The starting design is a 72-residue minibinder against the chemotaxis protein CheY from Pontibacillus. Its first helix lies along a largely hydrophobic patch, while its second faces a more polar set of loops.

Target sequence: MYSVMLVDDSKLTRSFLKDQLTNSNYHVIAEAADGLEAIELFRLHKPDVTVLDIMIPYYCGMSCLRKMLEIDPTSSIIMCSSIGQQYHIQQSLCLGAKDYIVKPQFNSLKTVLDNVISSI

Starting binder: SNLPSIEDIVQFYAVALDNLGYSAAEVRADFRKEIRESGLGRRQLRDSRAYFAANPDNRVARIVYEVLREEF

In silico complex, binder last:
């Protein structure tokens, strides 16, 4: 059973993501709606995987990605965004994100998580 | 650009409304926020009008069109 943290300021999106993981090998151990909360919970819970939105209040998702990998370079972080611009995708992968999902195309979430975990 | 299609947006909010217990008001509010963050524009408004016209009984198609119309 792998632990997952969800970081997105949309309650609807977090509900959808949790529903996608129902009856899977993944369990959601933490949820954050802003970047400061995300960093606190990341330190506390040390999740196996983090699904991280770029557009969040107080500490943007790209800054969260950088900080989380400073805290735990072995953690797997999947970026999730409404913004499909190639620059943001390339930047997040260069910083060390494992994958990138464009909202609302979350139907592949379990497959993306499986691929990321199997490549560890 | 890799912006989502109107069909993708409608399917997402249909799950929220039909399966996850969110109200139409909550769906409208969430979609307005996503528009401001996503770069959706007049092309999506035109596409949503066409999608709703083709799917007139789809409540979520109507909501998506109406919110885009209100934003532009």
């Amino acid at each position: 059973m792998y632990s997952v943290m969800l970081v997105d300021d949309s309650k609807l999106t977090r509900s959808f993501l949790k529903d996608q993981l129902t009856n899977s090998n993944y369990h959601v151990i933490a949820e954050a709606a802003d970047g400061l909360e995300a960093i606190e919970l990341f330190r506390l819970h040390k999740p196996d995987v983090t699904v991280l939105d770029i557009m969040i209040p107080y500490y943007c998702g790209m800054s969260c990605l950088r900080k989380m990998l400073e805290i735990d370079p072995t953690s797997s972080i999947i970026m999730c965004s409404s913004i499909g611009q190639q620059y943001h995708i390339q930047q997040s992968l260069c910083l060390g994100a494992k994958d990138y999902i464009v909202k609302p195309q979350f139907n592949s979430l379990k497959t993306v998580l499986d691929n990321v975990i199997s490549s560890i | 650009s890799n912006l989502p299609s109107i069909e993708d947006i409608v399917q997402f909010y249909a799950v929220a409304l039909d399966n996850l217990g969110y109200s139409a008001a909550e769906v409208r509010a969430d979609f307005r926020k996503e528009i401001r963050e996503s770069g959706l524009g007049r092309r999506q408004l035109r596409d949503s009008r066409a999608y709703f016209a083709a799917n007139p009984d789809n409540r979520v198609a109507r909501i998506v069109y109406e919110v885009l119309r209100e934003e532009f």

Binder residues F12, V15, A16, L20 and Y22 cover the surface around target L12, F16 and P104, and binder D30, K33, E34 and E37 reach the loops. The structures and binding effects described here all come from computation, not experiment. Each design modifies the parent sequence, meaning the best so far, and residues are the binder's unless marked as target or CheY.

L3Y/L20M alters a loop leucine with no lasting contact and a helix 1 leucine lying against target S15, F16 and D19. The pair is predicted to be damaging. The model cannot place this binder reliably, so neither change can be singled out.

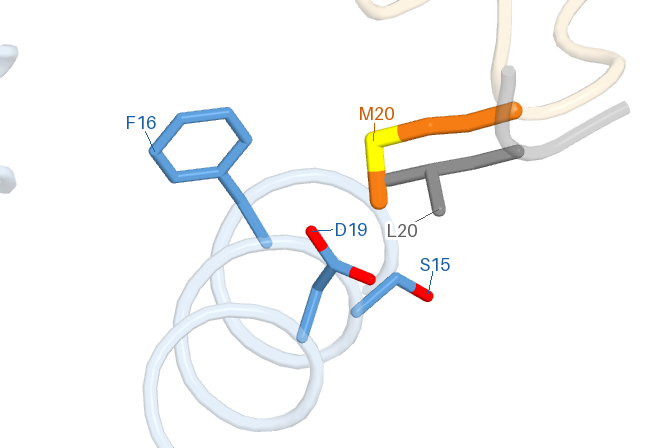
L20M beside target S15, F16 and D19, with the old side chain gray, the new one orange and target residues blue. In every panel, a dashed line is a polar contact in that particular model; the discussion ignores those that don't recur across predictions.

I9E/D30E replaces an isoleucine grazing target P104 and a helix 2 aspartate that hydrogen-bonds to target S10 and touches CheY L12. Predicted binding is much weaker, with no dependable pose. A new charge near proline or an overlong acid at the serine could be responsible.

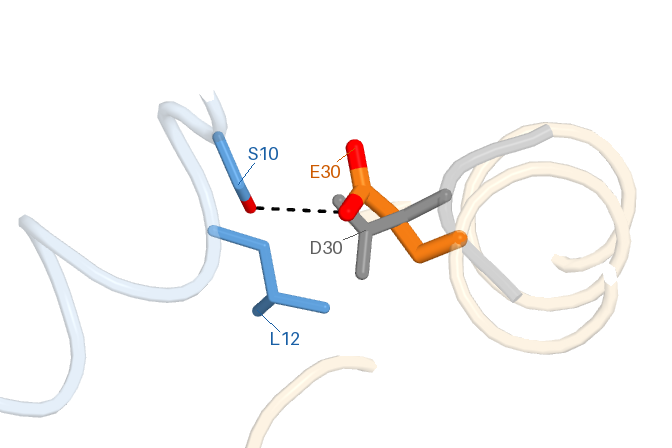
D30E with target S10 and L12.

L20K/K33Y changes the leucine on target S15, F16 and D19, plus the lysine salt-bridged to target D9. By the model, this design is less likely to bind. Its placement is uncertain, but losing either hydrophobic coverage or the charge pair is a plausible cost.

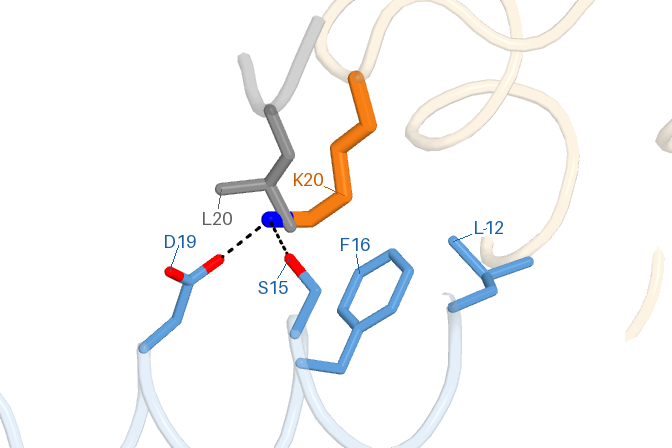
L20K among target L12, S15, F16 and D19.

A16I enlarges a helix 1 alanine resting on target L12. It is predicted to be strongly advantageous and becomes the parent sequence. Isoleucine reaches both CheY L12 and F16, probably filling hydrophobic space that a methyl group leaves open. Elsewhere, E26 gains a salt bridge to target K11, Y13 leaves target L12, and Y22 loses its hydrogen bond to the CheY K11 backbone.

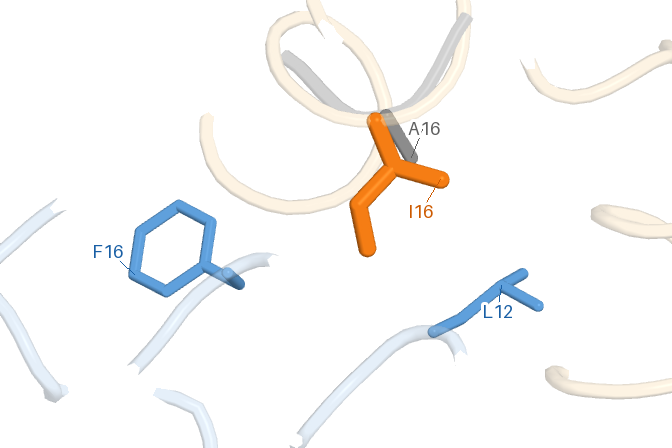
A16I next to target L12 and F16.

F12Y/L20T alters the ring nestled among target T13, F16, P104 and F106, and the leucine against target S15 and D19. This design is far less likely to bind, by the model, which finds no convincing arrangement. Both changes bring a hydroxyl to a nonpolar side-chain position, where burying it may be costly.

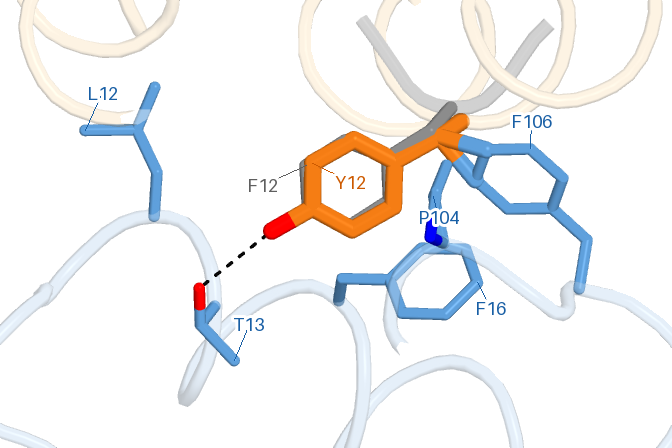
F12Y amid target L12, T13, F16, P104 and F106.

D8V/V27I swaps a helix 1 aspartate that touches target P104 and hydrogen-bonds to target Q105, and a helix 2 valine skimming CheY L12. Both are predicted to be tolerated together, and the parent sequence stays. V8 keeps the proline contact and I27 remains marginal, suggesting that the hydrogen bond adds little.

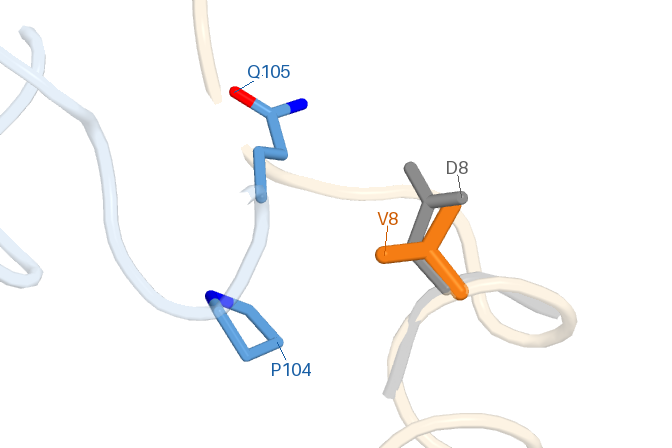
D8V near target P104 and Q105.

Y22N shortens the loop tyrosine that covers target K11, L12 and S15 and hydrogen-bonds to that serine. The design is predicted to bind much more weakly. Asparagine retains only the CheY L12 contact, so the ring's broad surface seems important.

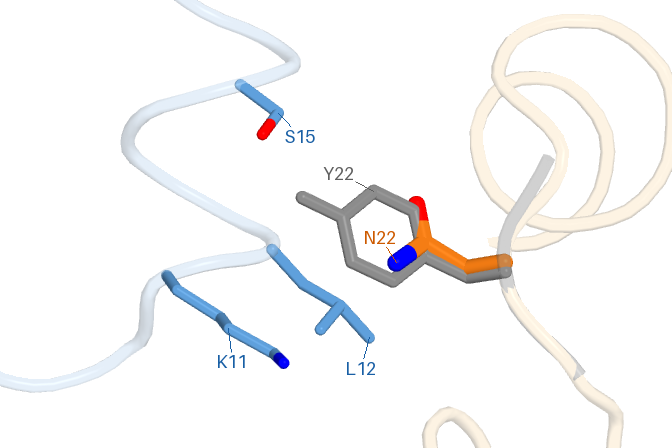
Y22N with target K11, L12 and S15.

I9V trims a helix 1 residue that now rests against target P104. Predicted binding is essentially unchanged, and the change is not kept. Valine still reaches the proline, which may be enough, although E34 loses its hydrogen bond to target S82 and E37 its contact with target M55.

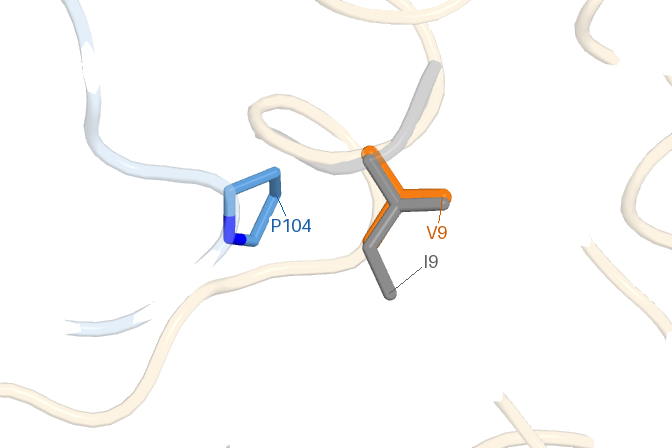
I9V beside target P104.

L3Y/Y22M changes two loop residues, the leucine now touching target I83 and the tyrosine over target K11, L12 and S15. The combination is predicted to be severely damaging, and no trustworthy pose emerges. Losing the ring at 22 would fit the Y22N result, though L3Y may contribute.

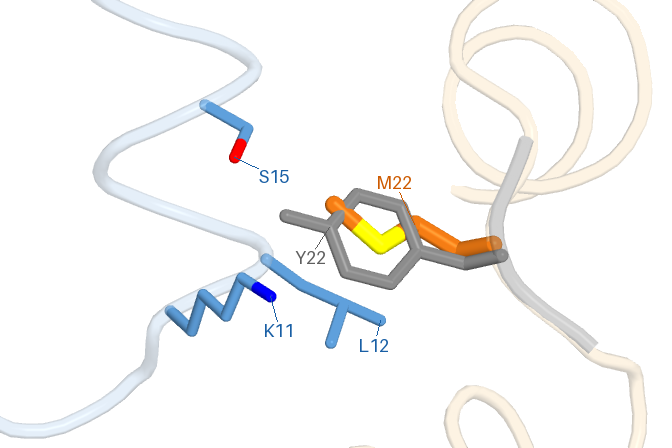
Y22M alongside target K11, L12 and S15.

Y22F/S38A removes two hydroxyls, one bonded to target S15 and the other on a helix 2 serine just brushing target S82. This design is predicted to bind more tightly, and both changes carry forward. F22 still covers CheY K11, L12 and S15, while A38 settles against CheY S82. N2 also meets target G84, and D8 loses its bond to target Q105. The ring appears to matter more than its hydroxyl, but the gain cannot be assigned to either change.

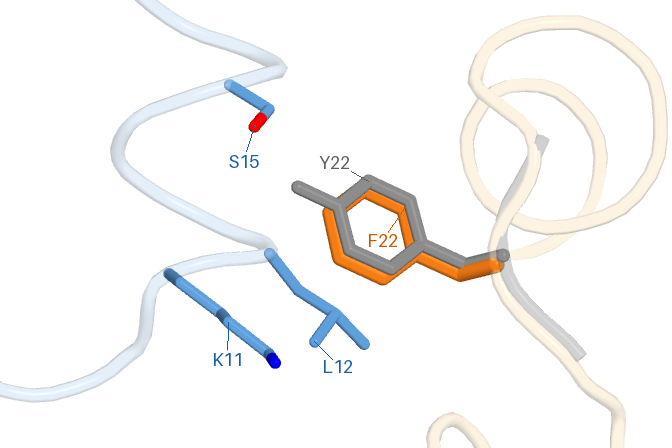
Y22F by target K11, L12 and S15.

L20S/F22L shrinks the side chains that together span target K11, L12, S15, F16 and D19. The model rates binding as much less likely and gives no reliable placement. Smaller residues probably leave too much of this CheY helix uncovered.

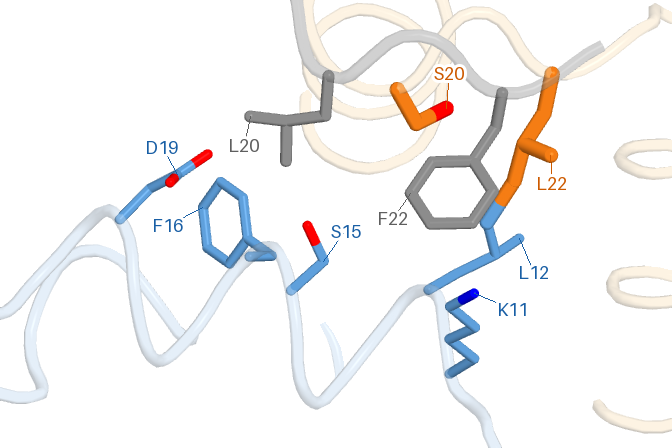
F22L and L20S with target K11, L12, S15, F16 and D19.

K33N/A38L replaces the lysine paired with target D9 and the alanine against target S82. Much weaker binding is predicted. N33 hardly reaches the aspartate, and although L38 keeps the serine contact, E34 loses its hydrogen bond there. N2 leaves target G84 as D8 regains its bond to target Q105. The lost salt bridge, crowding by leucine, or both could explain the drop.

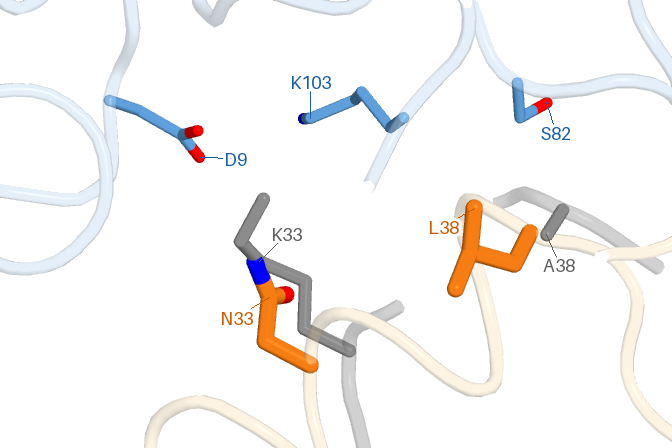
A38L and K33N near target D9, S82 and K103.

E26R reverses the charge of a helix 2 residue in only glancing contact with target L12. It is predicted to be highly damaging, leaving the pose unresolved. E26 pairs with CheY K11 in the A16I model, so repulsion from that lysine is a reasonable guess.

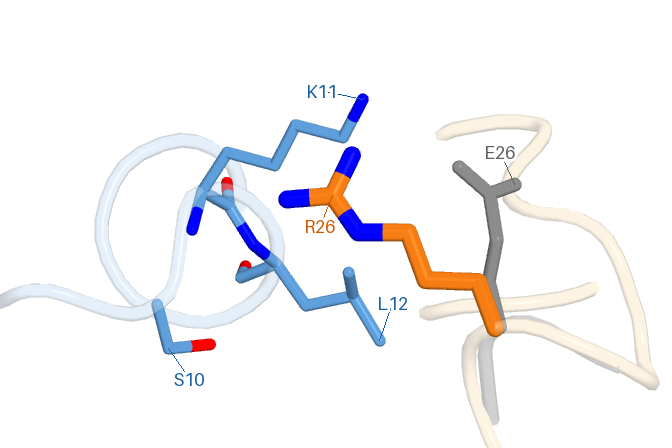
E26R laid onto the parent sequence's pose, with target S10, K11 and L12.

N19K/E34M changes a helix 1 asparagine lacking a steady partner and a glutamate that hydrogen-bonds to target S82 and salt-bridges to target K103. The pair is predicted to be advantageous and joins the parent sequence. K19 forms a salt bridge with CheY D19, M34 lies against CheY P104, and E26 closes in on CheY L12. The new charge pair and nonpolar contact seem to outweigh the lost polar bonds, though their separate shares are unknown.

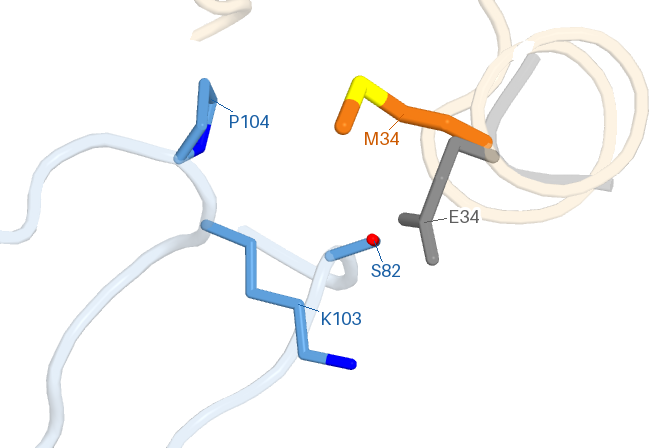
E34M among target S82, K103 and P104.

I16M/D30S alters the isoleucine on target L12 and F16 and the aspartate bonded to target S10. By the model, this design is far less likely to bind. M16 keeps both partners, whereas S30 loses the hydrogen bond and only grazes CheY L12. That points toward position 30, although flexible methionine may also fit less well.

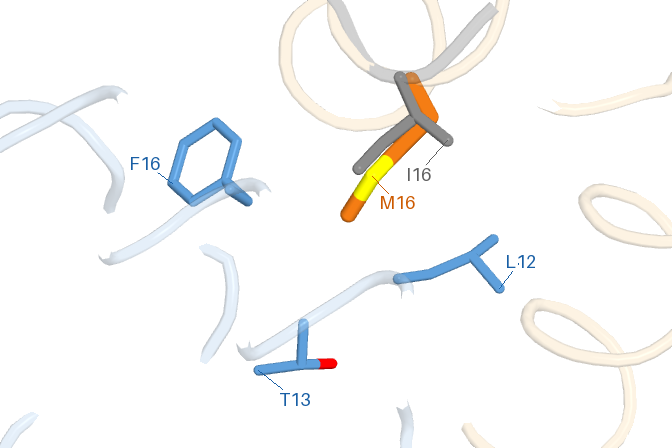
I16M with target L12, T13 and F16.

D8S replaces an aspartate now at the fringe of target P104 and Q105. It is predicted to be tolerated, without displacing the parent sequence. Serine just brushes the proline, again suggesting an undemanding position.

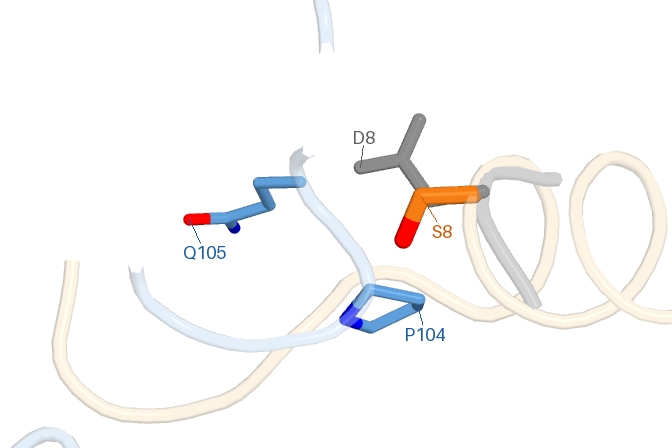
D8S beside target P104 and Q105.

E37F changes a helix 2 glutamate that touches target M55 and sits near the like charges of target D9 and D53. The design is predicted to bind more weakly. Phenylalanine keeps the methionine contact and removes the apparent repulsion, so the contacts do not explain this result.

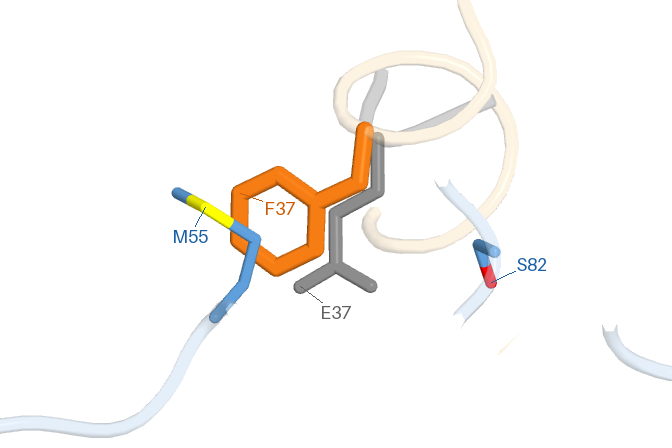
E37F near target M55 and S82.

M34F puts a ring in place of the methionine against target P104. Predicted binding is about the same, so methionine stays. F34 contacts CheY S82 and K103 instead, apparently trading one surface for a comparable one.

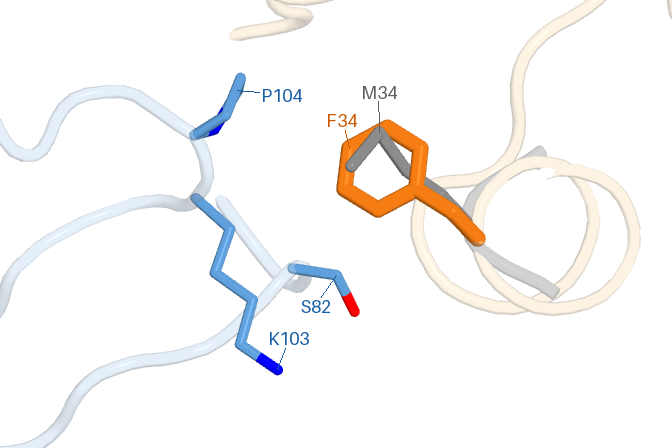
M34F with target S82, K103 and P104.

The best design overall carries A16I/N19K/Y22F/E34M/S38A. It has a confidently modelled interface and is predicted to bind much more tightly than the start.

Final sequence: SNLPSIEDIVQFYAVILDKLGFSAAEVRADFRKMIREAGLGRRQLRDSRAYFAANPDNRVARIVYEVLREEF

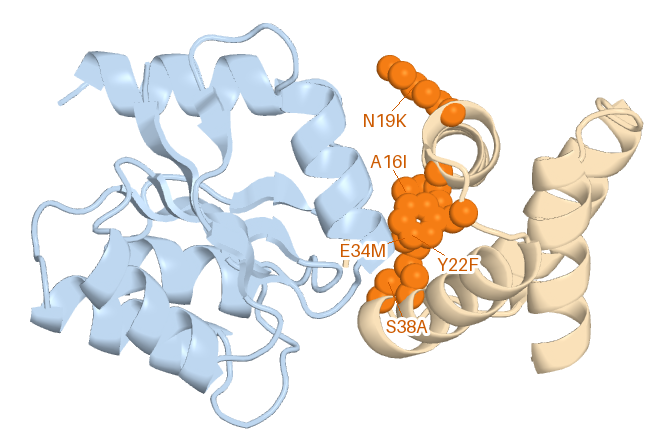
The whole final complex, with the target pale blue, the binder pale orange and side chains that differ from the start as orange spheres.

The predictions favor a continuous hydrophobic face over CheY L12, F16 and P104: phenylalanine at binder position 12, valine at 15, isoleucine at 16, leucine at 20 and an aromatic ring at 22. Single changes support 16 and 22 most directly. Around that core, they favor lysines at 19 and 33 facing target D19 and D9, aspartate at 30 for target S10, and methionine or phenylalanine at 34, with a small residue at 38, though most of this evidence comes from paired changes. Position 8 is permissive, and 9 accepts valine. They argue against losing the ring at 22, arginine at 26 and phenylalanine at 37, and less directly against replacing L20 or D30.